Scientist: The target is a bacterial thioredoxin family protein: MQVQSTMLPLGTLAPDFELPDMHLLSGIQSFQDLKGEQGTWIMFWCNHCPFVRHIQSVVIQRAQYYIDQGIGVIAISSNDAGQFPEDGPQAMKVWAQTHAYPFPYLYDASQNIARAYQAACTPDFYLFDANDRCVYRGRFDASTPHNEVSVTGIDLCTAIDQLLEGQVLDTDQYPSIGCNIKWRAVTESS

The starting minibinder is: MEPREIEREYLERQYEILREIIKEIRKLIEKSSGNPEKLYELYKARYAARIAARAVKRALKRMEE

Computed backbone of the complex, before any changes:
């Protein structure tokens, strides 16, 4: 259930996608449609994960701040909605509206986008520069539901601030810890 | 002024207008704390304006080719 992120290699060109947005924009959205002029923050996300819920209010506040500075912010849920309907597209729509998400909330039904990003858990964070190259991936901060560390977003936000200031980003970055992505069961025909 | 320079100035002005619209939407968002239904509509408007601004910026870039 609890896993670490796999840490997509720095410099990776952002995998493109065509996924439906359940929240702001209705219809199919691509990375090229949603990327920010100054960079792009992608996170793997879901409704039910206690690690996501633990950081959600601060993530929303920080996302709002950076959207105003030209960062594109995108949440993606790849969890199997058949087994976990609370993470499915209808629940995503209700949840995002209830919590006033300032960003689109994309549904990765095939789970191919999670695989392309090498995503293993929720939450997991990715920052791409203006040339669509990965410059940060991993945790929001060191806070978990079970430790006494305050939720601040320091790890991700320091990376975004460095990007916006044209600085070289620190490469000492730490994996995210969260709930495993709920993959569809691999059923053998028999 | 050459026709190409007039077009460039027009597109630059449209980009500036879109940036001002985004700035005004931000002010409305700040005043809408605690109203999720209003915030939902304002976030949609800001996102649409951002997409439009990016398209204008890309059109300007292609004029430099």
């Amino acid at each position: 259930m609890q896993v670490q992120s796999t840490m997509l290699p720095l410099g990776t060109l952002a995998p493109d996608f065509e996924l439906p947005d359940m929240h702001l924009l209705s219809g199919i959205q691509s990375f090229q449609d949603l990327k920010g002029e100054q960079g792009t923050w992608i996170m793997f996300w879901c409704n039910h994960c206690p690690f996501v819920r633990h950081i959600q209010s601060v993530v929303i506040q920080r996302a709002q701040y950076y959207i105003d500075q030209g960062i594109g912010v995108i949440a993606i849920s790849s969890n199997d909605a058949g087994q976990f309907p609370e993470d499915g597209p209808q629940a995503m729509k209700v949840w995002a509206q209830t919590h006033a998400y300032p960003f689109p909330y994309l549904y990765d039904a095939s789970q191919n986008i999670a695989r392309a990003y090498q995503a293993a858990c929720t939450p997991d964070f990715y920052l791409f520069d203006a040339n669509d190259r990965c410059v940060y991936r991993g945790r929001f901060d060191a806070s978990t539901p079970h430790n006494e560390v305050s939720v601040t977003g320091i790890d991700l936000c320091t990376a975004i601030d460095q990007l916006l200031e044209g600085q070289v980003l620190d490469t000492d970055q730490y994996p995210s810890i969260g709930c495993n992505i709920k993959w569809r069961a691999v059923t053998e025909s028999s | 002024m050459e026709p190409r320079e007039i077009e460039r100035e027009y597109l630059e002005r449209q980009y500036e207008i879109l940036r001002e619209i985004i700035k005004e939407i931000r002010k409305l968002i700040e005043k809408s704390s605690g109203n999720p239904e209003k915030l939902y509509e304002l976030y949609k408007a800001r996102y649409a304006a951002r997409i439009a601004a990016r398209a204008v910026k890309r059109a300007l870039k292609r004029m430099e080719e």

All structures and binding changes here are computational predictions, not observations.

Does E37P+R50Q in the binder cost us any binding?

Colleague: Yes, binding is predicted to fall. Both sit in helix 2, where the binder's E37 has no lasting target contact and R50 grazes the target's L34 and K35. The variant has no reliable placement. Proline may disturb the helix, but either substitution could be responsible.

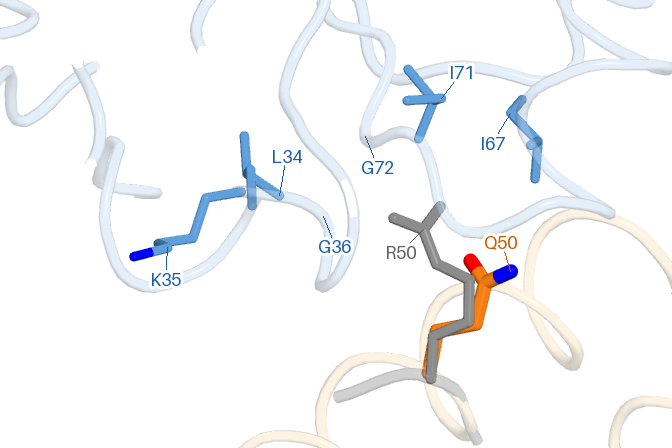
R50Q near the target's L34, K35 and I67, with the old side chain gray, the new one orange and target residues blue. Throughout, dashed lines are the polar contacts of just the one model drawn; a bond that most other predictions lack is treated as absent in the text.

Scientist: True or false: R50H+R54D binds less tightly than the current lead.

Colleague: True, as predicted. The binder's R54 rests against the target's K35 and hydrogen-bonds to its backbone. With both arginines replaced, the docking becomes uncertain. Aspartate might be unwelcome near the target's acidic D33, though it isn't tested alone.

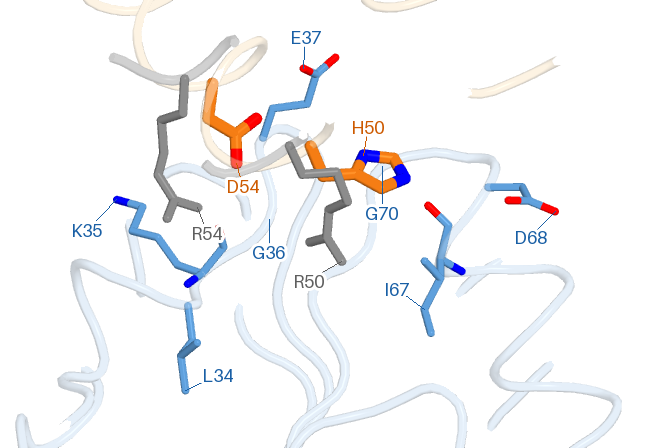
R50H+R54D near the target's L34, K35 and E37.

Scientist: Is R26S+R50Y favourable or unfavourable?

Colleague: Favourable in the model, so this becomes the current lead. In helix 1, serine gives up R26's salt bridge to the target's D68 but hydrogen-bonds to that residue. Y50 finds no lasting partner, and the binder's E30 now lies near the like-charged D68. These contacts don't explain the gain.

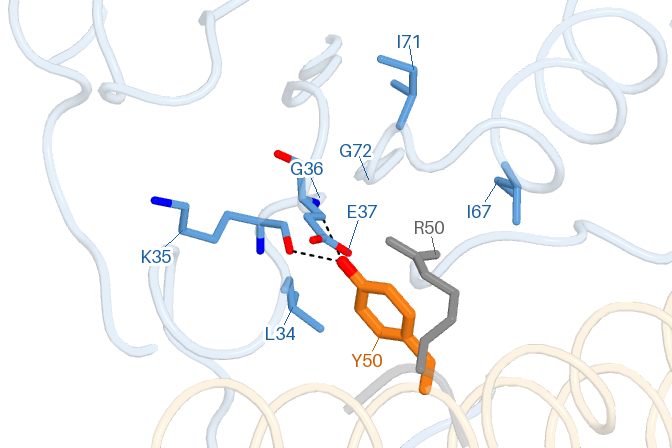
R50Y near the target's L34, K35 and I67.

Scientist: Does L39F+K57N cost us anything?

Colleague: Yes, a large predicted loss. The binder's L39 nestles against the target's A100, which phenylalanine only skims. Farther along helix 2, N57 loses lysine's salt bridge to the target's E37. Poorer packing, lost charge pairing or both could be the cause.

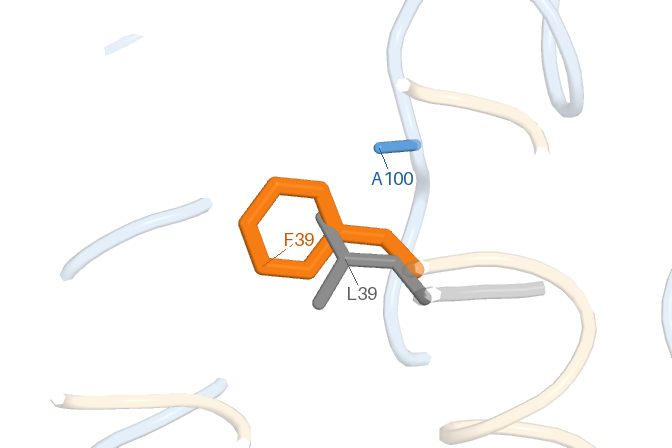
L39F beside the target's A100.

Scientist: True or false: P36V+R54L weakens binding.

Colleague: False; predicted binding is roughly equal, and the lead stays. Early in helix 2, proline only brushes the target's Q97, whereas valine sits against A100. Leucine at 54 cannot make arginine's hydrogen bond to the target's K35 backbone. The two effects may cancel, or both may be minor.

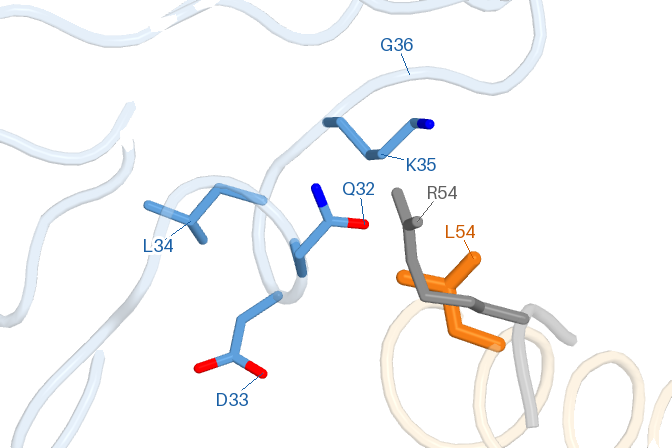
R54L near the target's D33 and K35.

Scientist: How would you class E30A+R46N?

Colleague: Strongly unfavourable, by prediction. Alanine removes a negative charge near the target's D68, which sounds helpful. But the binder's R46 forms a salt bridge with D68 and a hydrogen bond with the target's Q64, and asparagine is short and neutral. No dependable complex emerges, plausibly because that anchor is gone.

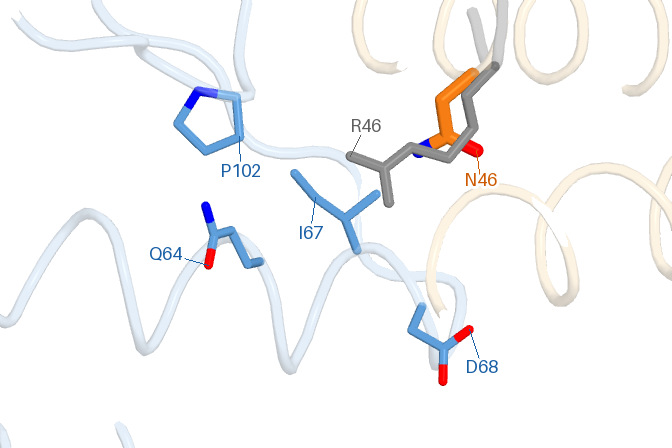
R46N near the target's Q64, I67 and D68.

Scientist: Do we lose binding with Y47L+A48Q?

Colleague: No, the model predicts a gain, and both carry forward. Leucine keeps tyrosine's contacts with the target's hydrophobic L24, L25 and P104, so this patch apparently needs no aromatic ring. Q48 just reaches the target's L25, where alanine had no steady contact, and the binder's I51 now leans on L25 too. A snugger fit may explain it, though neither substitution can take sole credit.

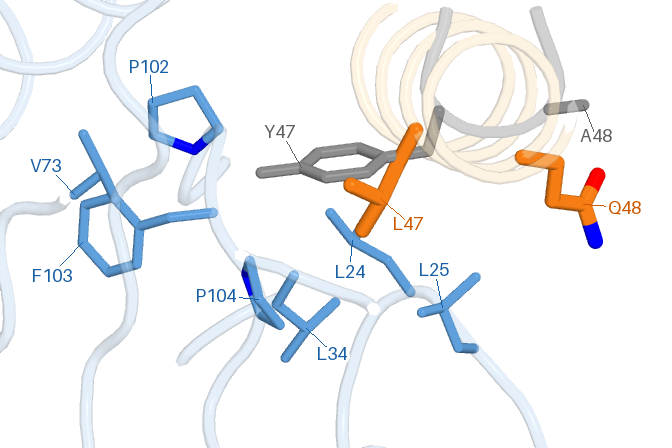
Y47L+A48Q by the target's L24, L25, L34 and P104.

Scientist: True or false: L47A+I51T binds less tightly than the current lead.

Colleague: True, and the predicted drop is large. Alanine still meets the target's L24 and L25 but no longer reaches P104, while threonine only grazes L25. The binder shifts, and its Y50 loses a hydrogen bond to the backbone of the target's E37. Shrinking both side chains probably leaves the hydrophobic patch underfilled.

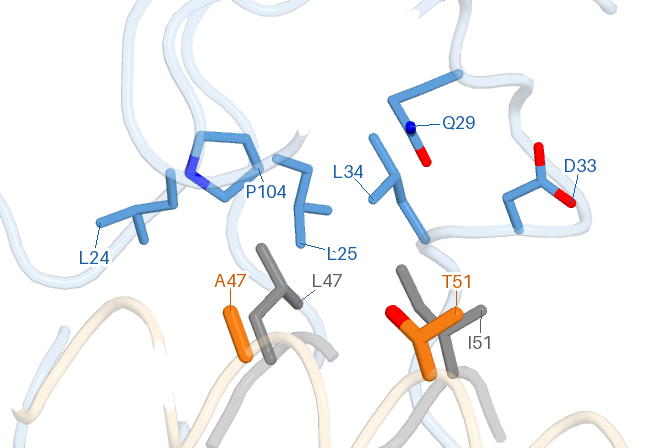
L47A+I51T near the target's L24, L25 and P104.

Scientist: Favourable or unfavourable: Y40Q+R46Y?

Colleague: Very unfavourable in the prediction. The binder's Y40 lies against the target's H23 and L24 and hydrogen-bonds to the H23 backbone. Glutamine offers less nonpolar surface, and tyrosine at 46 cannot form a salt bridge with the target's D68. With both sites altered, the model finds no convincing arrangement.

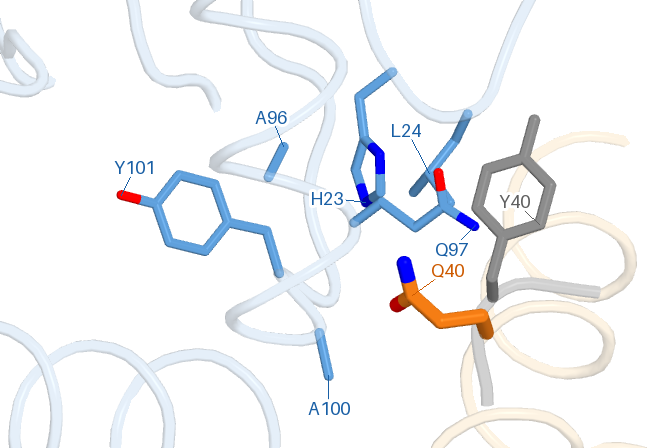
Y40Q near the target's H23, L24 and Q97.

Scientist: Is there a binding cost to I29M+L47T?

Colleague: Yes, a heavy predicted one, with no trustworthy docking. In helix 1, I29 only skirts the target's Q64, whereas L47 is central to the hydrophobic contact. I suspect threonine, which is shorter, more polar and less suited to a helix, but methionine may contribute.

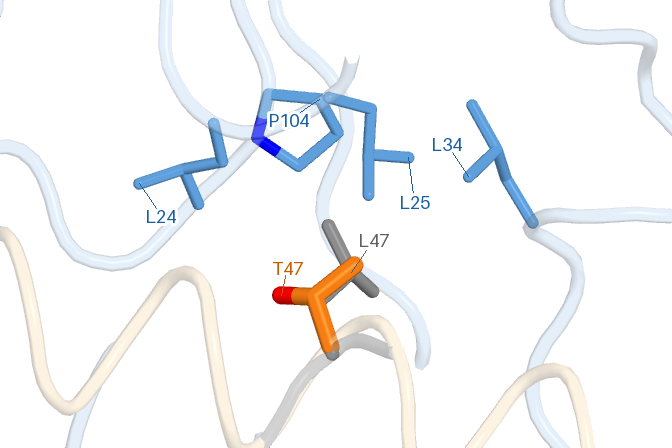
L47T, overlaid on the earlier design's pose, near the target's L24, L25, L34 and P104.

Scientist: True or false: K44Y+I51H loosens binding.

Colleague: True, by a wide predicted margin. The nonpolar stem of the binder's K44 lies along the target's L24, and I51 covers L25. Rigid rings may fit poorly here, and histidine adds polarity, but the variant's placement is too uncertain to show this.

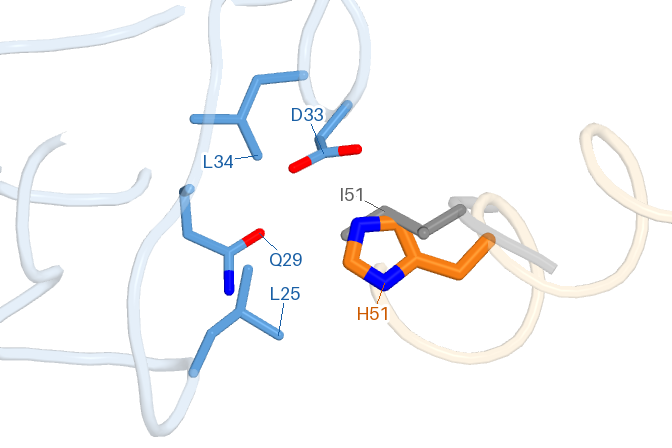
I51H near the target's L25, D33 and L34.

Scientist: What is the verdict on L39F+Y40S?

Colleague: It is predicted to be strongly unfavourable, with no well-defined complex. The binder's L39 now only brushes the target's A100, and serine is probably too small to replace Y40 against H23 and L24. However, L39F also appeared in an earlier large loss, so serine can't take all the blame.

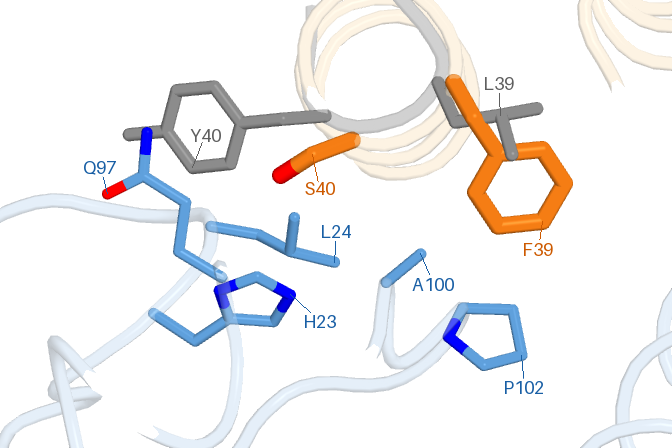
L39F+Y40S, overlaid on the earlier design's pose, near the target's H23, L24 and A100.

Scientist: Does I29P+L47E cost us binding?

Colleague: Yes, the computed loss is large, and the binder has no settled position. Proline lacks the backbone NH that helix 1 needs, while glutamate would put a charge against the target's L24, L25 and P104. Either could be enough.

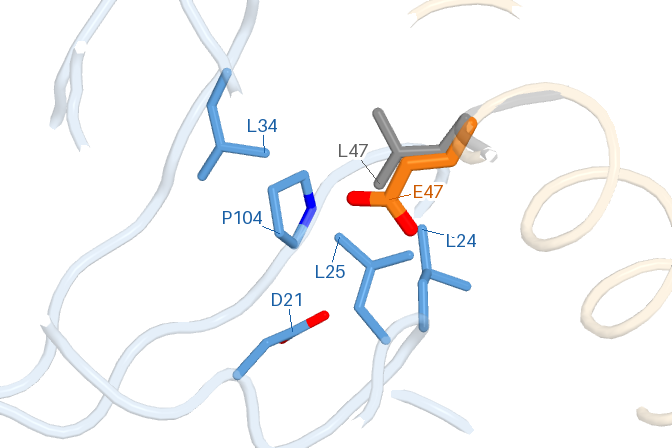
L47E, overlaid on the earlier design's pose, near the target's D21, L24, L25 and P104.

Scientist: True or false: Y40I+R54N binds less tightly than the current lead.

Colleague: False; it is predicted to bind more tightly and becomes the lead. Isoleucine gives up tyrosine's hydrogen bond but sits against the target's H23, Q97 and A100, suggesting that nonpolar bulk matters more here. R54 had been close to the target's positive K35. Asparagine removes that like-charge pairing and hydrogen-bonds to the D33 and K35 backbone. The binder's R19 also gains a salt bridge to the target's E37, so the credit can't be assigned.

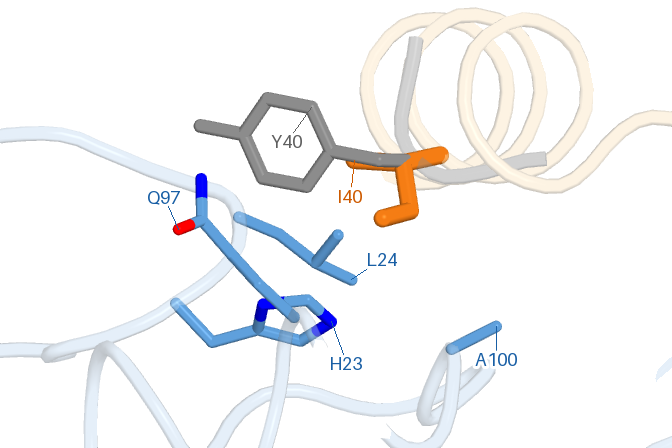
Y40I near the target's H23, L24, Q97 and A100.

Scientist: Is Y50R+I51V favourable or unfavourable?

Colleague: Favourable in the model, and both are kept. Y50 only skimmed the target's G70, while the restored arginine lightly meets D33, K35 and E37. Valine keeps isoleucine's contact with the target's D33 but loses L34, and the binder's R19 settles against the target's E37. Positive charge may suit those acidic neighbours, though such light contacts don't fully explain the gain.

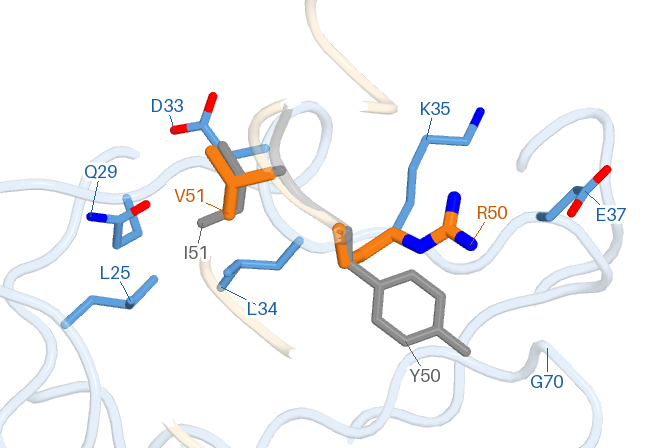
Y50R+I51V near the target's D33, L34, K35 and E37.

Scientist: Does Y43F+K44R cost anything?

Colleague: No, predicted binding holds, and the lead is unchanged. Phenylalanine keeps the binder's ring against the target's L24, Y101 and P102 and adds A100. Arginine lies along L24 as lysine did and hydrogen-bonds to its backbone. The extra contacts bring no clear benefit.

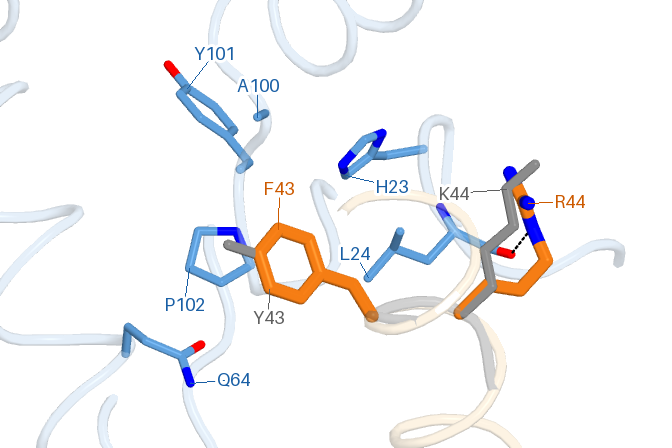
Y43F+K44R near the target's L24, A100, Y101 and P102.

Scientist: True or false: K38R+Y43F weakens binding.

Colleague: False; predicted binding is about equal, so the lead stays. Neither lysine nor arginine at binder position 38 steadily contacts the target, and F43 makes the same contacts as in the previous design. Together, these designs suggest that the tyrosine hydroxyl is dispensable.

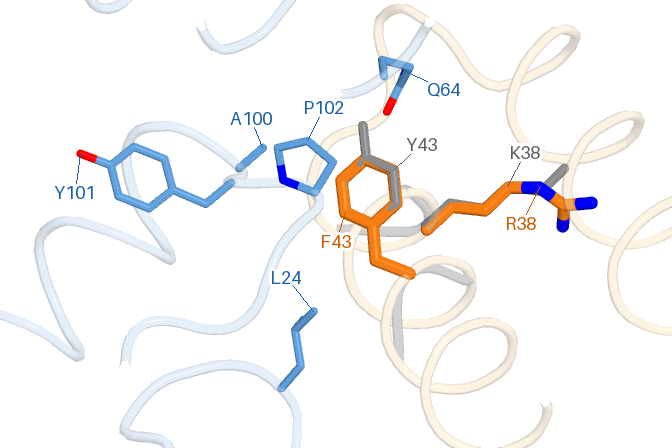
K38R+Y43F with the target's L24, A100, Y101 and P102.

Scientist: Which design is best overall?

Colleague: The one carrying R26S+Y40I+Y47L+A48Q+I51V+R54N, with position 50 back to arginine. It is predicted to bind far better than the start, with a confidently modelled interface. Its sequence is: MEPREIEREYLERQYEILREIIKEISKLIEKSSGNPEKLIELYKARLQARVAANAVKRALKRMEE

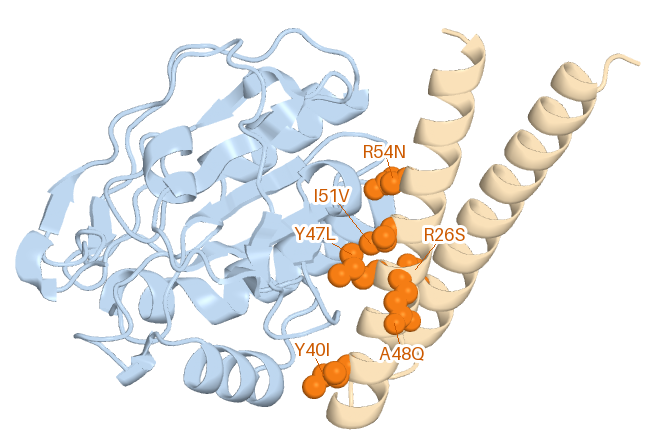
The whole final complex, with the target pale blue, the binder pale orange and side chains that differ from the start as orange spheres.

Scientist: What does this target want from a binder?

Colleague: The predictions favour a hydrophobic face on helix 2. That means leucine at 47 against the target's L24, L25, L34 and P104, an aromatic ring at 43 against L24, Y101 and P102, and a sizeable nonpolar residue such as isoleucine at 40 by H23, Q97 and A100. Valine or isoleucine suits 51, and lysine or arginine suits 44.

Around that face, they favour arginine at 46 for the target's Q64 and D68, and a neutral hydrogen-bonding residue such as asparagine at 54 for the backbone from Q32 to K35. The binder's R19 and R58 pair with the target's E37 and D33, though neither is varied.

They disfavour replacing R46, small or polar side chains at 40 and 47, threonine or histidine at 51, phenylalanine at 39, and new prolines in the helices. Because substitutions come in pairs, each of these preferences remains an inference.